# Varying a minibinder against a YafQ family toxin

A tyrosine stands among the lysines on one helix of our target, a YafQ family toxin from a type II toxin-antitoxin system in Campylobacterales. It offers a binder both an aromatic ring to lean on and a hydroxyl for hydrogen bonding. Here we compare variants of a 94-residue helical minibinder that covers this site. All the structures and shifts in binding come from computation, not from experiment.

Target sequence: MLKLKIENSFKRDVKIAYKQGLKQDEIEPIIHKLLSQELLEPKYKDHKLQGDLKDFRECHIKPDLLLIYQVKQDSLHLVRIGSHSHLFK

Starting binder: SAALEARLRKMSHEELLAELEKNVKEYAALPKTGEQKSLLKDISDFYEAVRANLPAAKAQGDKVKLEDWFEWLIMNIQIIVSLIEERKAELAAQ

In silico complex, binder last:
């Protein structure tokens, strides 16, 4: 299993998402699968990002709640979480 | 803050649970909006889940679960401390 690394950018994003009704039990099962390197179900639309972000992946925890993460050196880095408009203005 | 995180990383799981509980109680005592009540409930539910299952995870030697909870505990403490500071500043400005 990968080691969990929570980036400060993610912590700032989570604070906002918590105020908007995000529940930790909606995140943890998905993160557990990623730590185990299991494939996510198709509904989560897990995919590599392109261009300057090619080392990052995105999945949809909810239709408009995106998780941006990176796997490097046996660690899962949680980088960003939020709506498409929040993350990609 | 970097100082808070450094302090938290020196704590045991039990000490982190106590720290989270303390901050949950402090936040609960402040006047809150509906959004803030929902957030408090979610962090409180996380706290109860870890507290209830920590003895079993330690007895089983589940190092992966313990390491993951360590990171989640630190994050949730940092978030609730930030929320307490913000709320106190808002109240002081009224």

That tyrosine is the target's Tyr18. Lys11, Lys15 and Lys19 share its helix, and a hydrophobic patch including Leu4, Ile6, Phe10 and Val14 lies alongside. The binder's fourth helix runs across the patch and the lysines, while its third meets the stretch from Tyr18 to Gln24. Each variant makes one substitution in the baseline, meaning the best binder so far.

1. V64L, on the binder's fourth helix, leaves predicted binding about the same. Valine touches the target's Met1, and the longer leucine does likewise without finding another partner. The starting design remains the baseline.

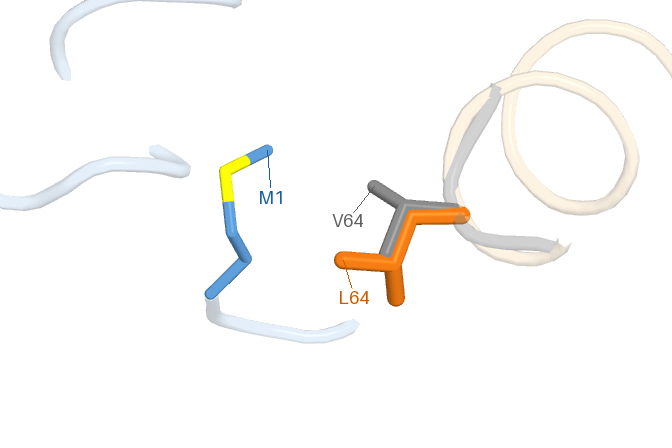
V64L beside the target's Met1, with the old side chain in gray, the new one in orange and the target in blue. Throughout, dashed lines are the polar contacts of just the one model drawn; a bond that most other predictions lack is treated as absent in the text.

2. L83Y, farther along that helix, is predicted to strengthen binding. Leucine rests against the target's Lys15 alone, whereas tyrosine lies against both Lys15 and Lys19 and hydrogen bonds to the Lys15 backbone. Lysine has a long hydrocarbon stem, so a ring with a polar tip plausibly suits this spot. Contacts shift elsewhere too, with the binder's Val64 reaching the target's His32 and Leu35, so the gain may not be wholly local. Tyr83 joins the baseline.

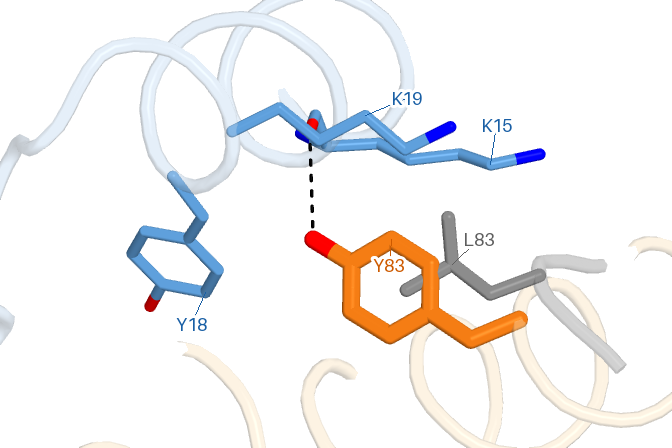
L83Y with the target's Lys15, Tyr18 and Lys19.

3. D42E, on the third helix, comes out level in the prediction. Aspartate touches the target's Lys23 and hydrogen bonds to the backbone and side chain of Gln24. The longer glutamate trades those bonds for a salt bridge to Lys23 and contact with Tyr18 and Leu22. Gains and losses seem to cancel, and Asp42 stays.

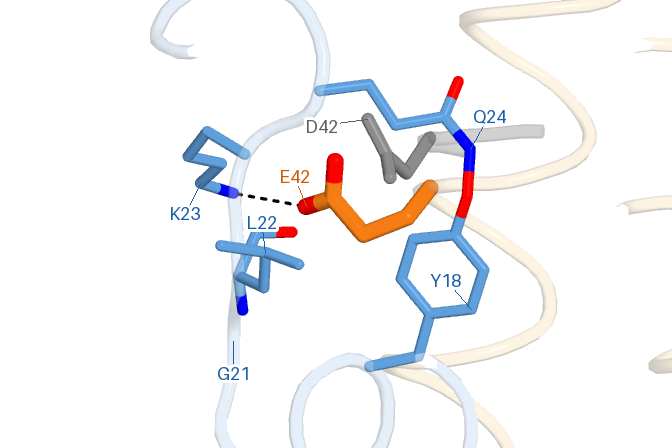
D42E among the target's Tyr18, Leu22, Lys23 and Gln24.

4. With M75Y, in the middle of the fourth helix, the modelled interaction gets much weaker. Methionine nestles among the target's Ile6, Phe10, Lys11 and Val14. The variant cannot be placed on the target reliably, so its contacts are unknown. A likely explanation is that a flexible, nonpolar chain fits a space that a rigid ring with a hydroxyl cannot. The baseline keeps Met75.

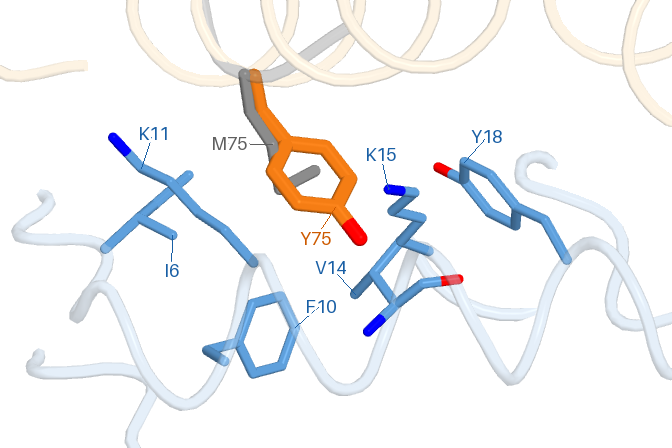
M75Y laid onto the baseline's pose, near the target's Ile6, Phe10, Lys11 and Val14.

5. E71F, one helical turn earlier, is predicted to bind far worse. Despite its charge, glutamate lies against the target's Leu4 and Ile6, presumably using the carbon part of its side chain. Phenylalanine might look like a natural partner for them, yet no trustworthy binding arrangement emerges. The ring may simply be too bulky here, and Glu71 is retained.

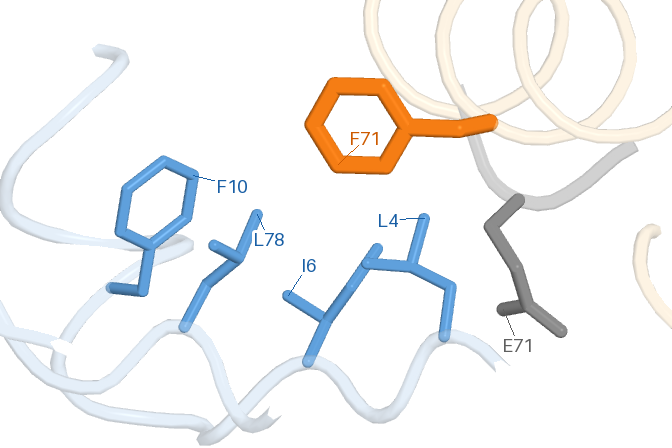
E71F with the target's Leu4, Ile6, Phe10 and Leu78.

6. I79W, also on the fourth helix, comes out far behind in the prediction. Isoleucine sits directly against the target helix at Val14, Lys15 and Tyr18. With tryptophan, the binder's position becomes too uncertain to read contacts from, perhaps because so large a ring holds the two helices apart. The substitution is dropped.

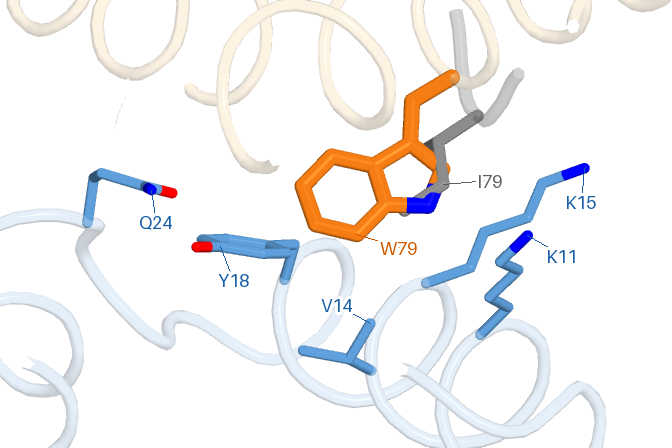
I79W facing the target's Val14, Lys15 and Tyr18.

7. F46G, on the third helix, is predicted to be very harmful. Phenylalanine touches only the target's Gln24, and the glycine variant yields no dependable model of the complex. That contact alone hardly explains so large an effect. Glycine favors helices poorly and leaves a gap where the ring was, so the binder's own structure may suffer. Phe46 stays.

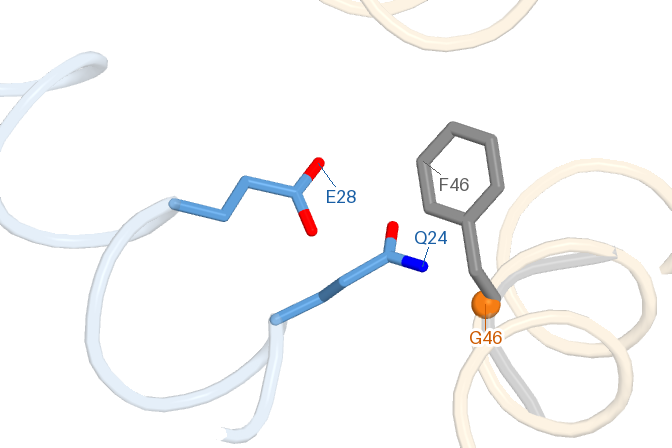
F46G superimposed on the baseline's pose, beside the target's Gln24 and Glu28.

8. D68Y, on the fourth helix, is predicted to bind better. Aspartate touches the target's Leu35 but holds its negative charge close to that of Glu28. Tyrosine is neutral and spreads across Glu28, Ile31 and His32, while the binder's Trp72 regains a contact with the target's Leu4. Relief of repulsion and a broader contact surface probably both contribute. The baseline now carries Tyr68 as well as Tyr83.

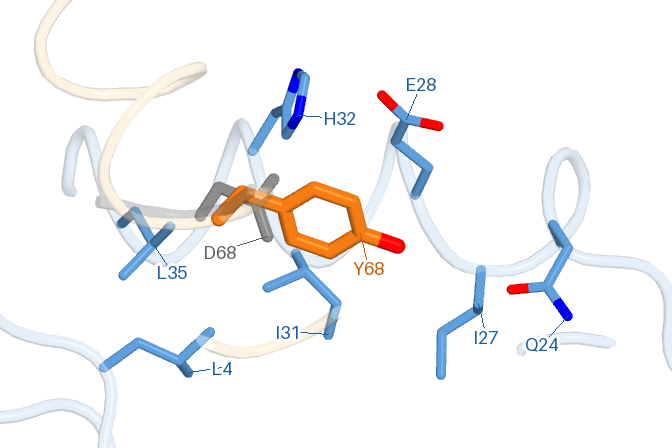
D68Y with the target's Glu28, Ile31, His32 and Leu35.

9. E71Q makes little difference to predicted binding. Glutamine meets the target's Leu4 and Ile6 just as glutamate does, though a nearby salt bridge from the binder's Glu67 to the target's Lys3 disappears. Set beside the phenylalanine result, this suggests that a slim, flexible shape matters more than charge at position 71. The baseline is unchanged.

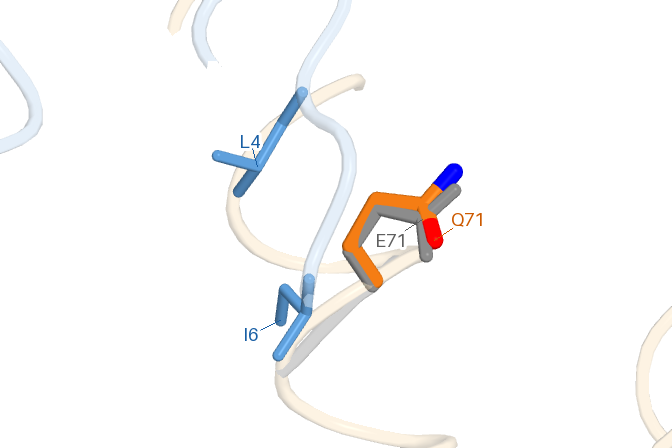
E71Q next to the target's Leu4 and Ile6.

10. With D42Q, the modelled interaction is about as strong as before. Glutamine gives up aspartate's hydrogen bonds to the target's Gln24 and settles against Tyr18, Gly21 and Leu22. Meanwhile the binder's Ser38 switches its hydrogen bonding from the target's Lys23 to the backbone of Tyr18 and Lys19. This edge of the interface appears to have several comparable arrangements, and Asp42 is kept.

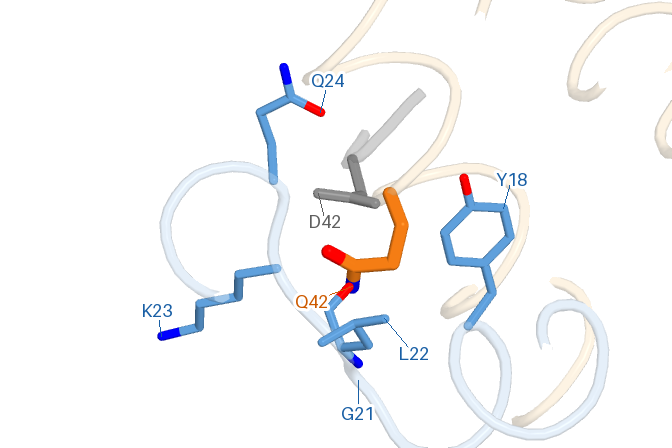
D42Q near the target's Tyr18 and the stretch from Gly21 to Gln24.

11. L39A, on the third helix, is predicted to be harmless but no improvement. Leucine spans the target's Tyr18 and Lys19, while alanine reaches only Tyr18. The binder's Ile43 and Tyr83 now touch Tyr18 too, which may make up for the smaller side chain. Leu39 remains in the baseline.

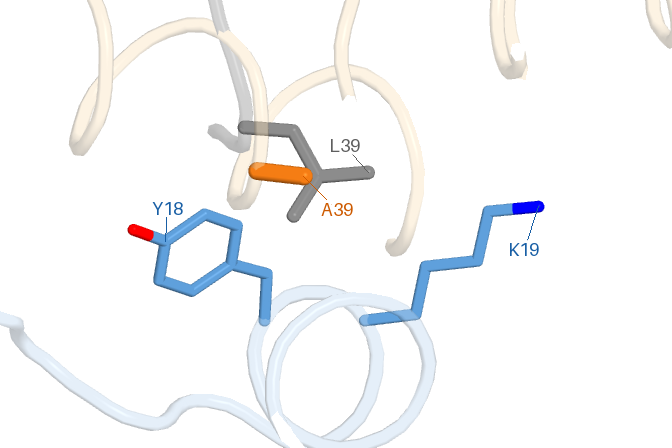
L39A alongside the target's Tyr18 and Lys19.

12. Q78E, on the fourth helix, roughly ties with the baseline in the prediction. Glutamine's hydrogen bond to the target's Lys11 becomes a salt bridge, while the binder's Tyr83 loses its bond to the target's Lys15 backbone. Surface charge pairs often add little because water already solvates both partners well, which may be the case here. The substitution is not carried forward.

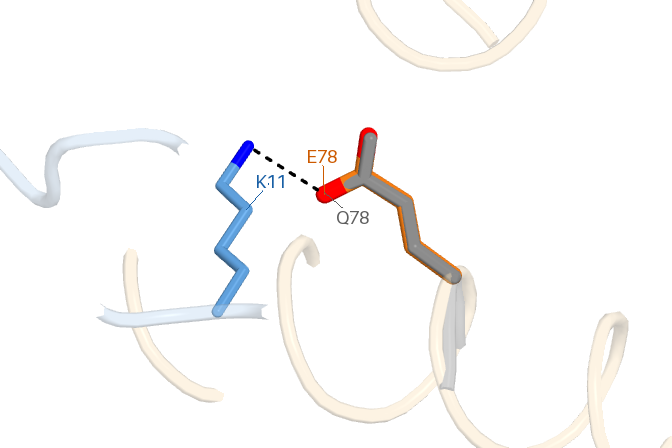
Q78E opposite the target's Lys11.

13. I79N is predicted to bind about as well as the baseline. In this background isoleucine contacts the target's Lys15 and Tyr18, and asparagine keeps only Lys15. The binder's Trp72 also replaces its Asn76 as a hydrogen bond partner for Tyr18. Given the tryptophan result on an earlier baseline, position 79 seems more sensitive to bulk than to polarity. Ile79 stays.

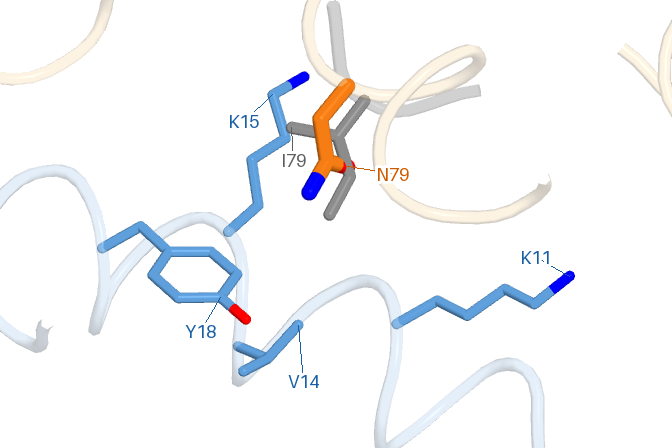
I79N with the target's Lys11, Val14, Lys15 and Tyr18.

14. V64M has no clear effect on the modelled interaction. Methionine touches the same target residues that valine now does: Met1, His32 and Leu35. As with leucine, extra length seems to find room but nothing more to hold, so the baseline retains Val64.

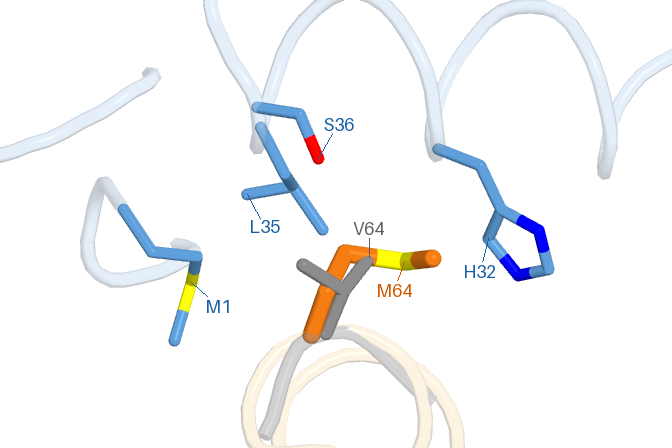
V64M among the target's Met1, His32, Leu35 and Ser36.

15. Y68I is predicted to weaken binding. Isoleucine keeps tyrosine's contacts with the target's Glu28, Ile31 and His32 and even adds Leu35, so the local partners do not explain the decline. A flat ring may cover this surface better than a branched chain. Losses on the third helix could also matter, since the binder's Ser38 and Asp42 both let go of the target's Lys23. Tyr68 holds its place.

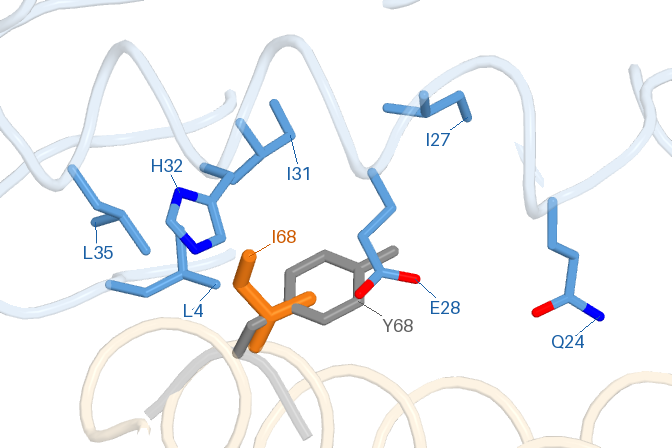
Y68I beside the target's Glu28, Ile31, His32 and Leu35.

16. Q78W comes out neither ahead nor behind in the prediction. Tryptophan still lies against the target's Lys11 but lacks glutamine's hydrogen bond to it. Position 78 accepts an amide, an acid and a large ring, which suggests that it has open space beside it. Gln78 is kept.

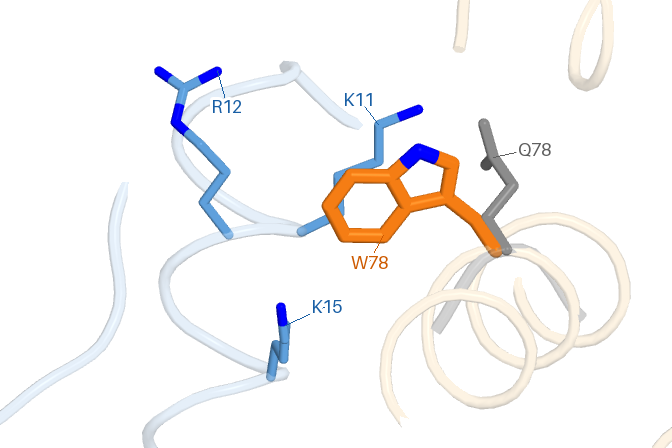
Q78W with the target's Lys11, Arg12 and Lys15.

The best design overall is variant 8, which combines L83Y and D68Y. It is predicted to bind far better than the starting design, and its interface is modelled with confidence.

Final binder: SAALEARLRKMSHEELLAELEKNVKEYAALPKTGEQKSLLKDISDFYEAVRANLPAAKAQGDKVKLEYWFEWLIMNIQIIVSYIEERKAELAAQ

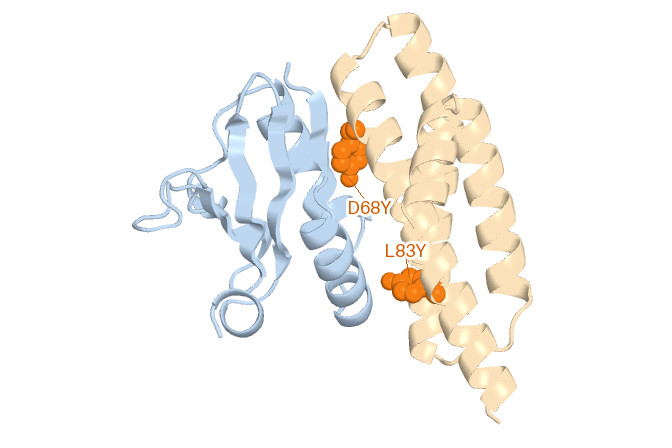
The whole final complex, with the target in pale blue, the binder in pale orange and the side chains of Tyr68 and Tyr83 as orange spheres.

For this target, the predictions favor a helix that fits closely over the hydrophobic patch and carries a tyrosine toward each end. At the center, the binder's Met75 and Trp72 cover the target's Ile6, Phe10 and their neighbors, although no variant tests Trp72. At one end, the binder's Tyr83 offers a ring and a hydroxyl to the target's Lys15 and Lys19. At the other, Tyr68 suits the surface around the target's Glu28 better than either aspartate or isoleucine.

The predictions also favor a flexible chain at binder position 75, glutamate or glutamine at 71, a modest size at 79 and keeping the phenylalanine at 46. They argue against the aromatic rings tried at 71, 75 and 79, glycine at 46, and a negative charge at 68. Positions 39, 42, 64 and 78 tolerate every substitution tried, but none of those changes is predicted to bring a clear gain in binding.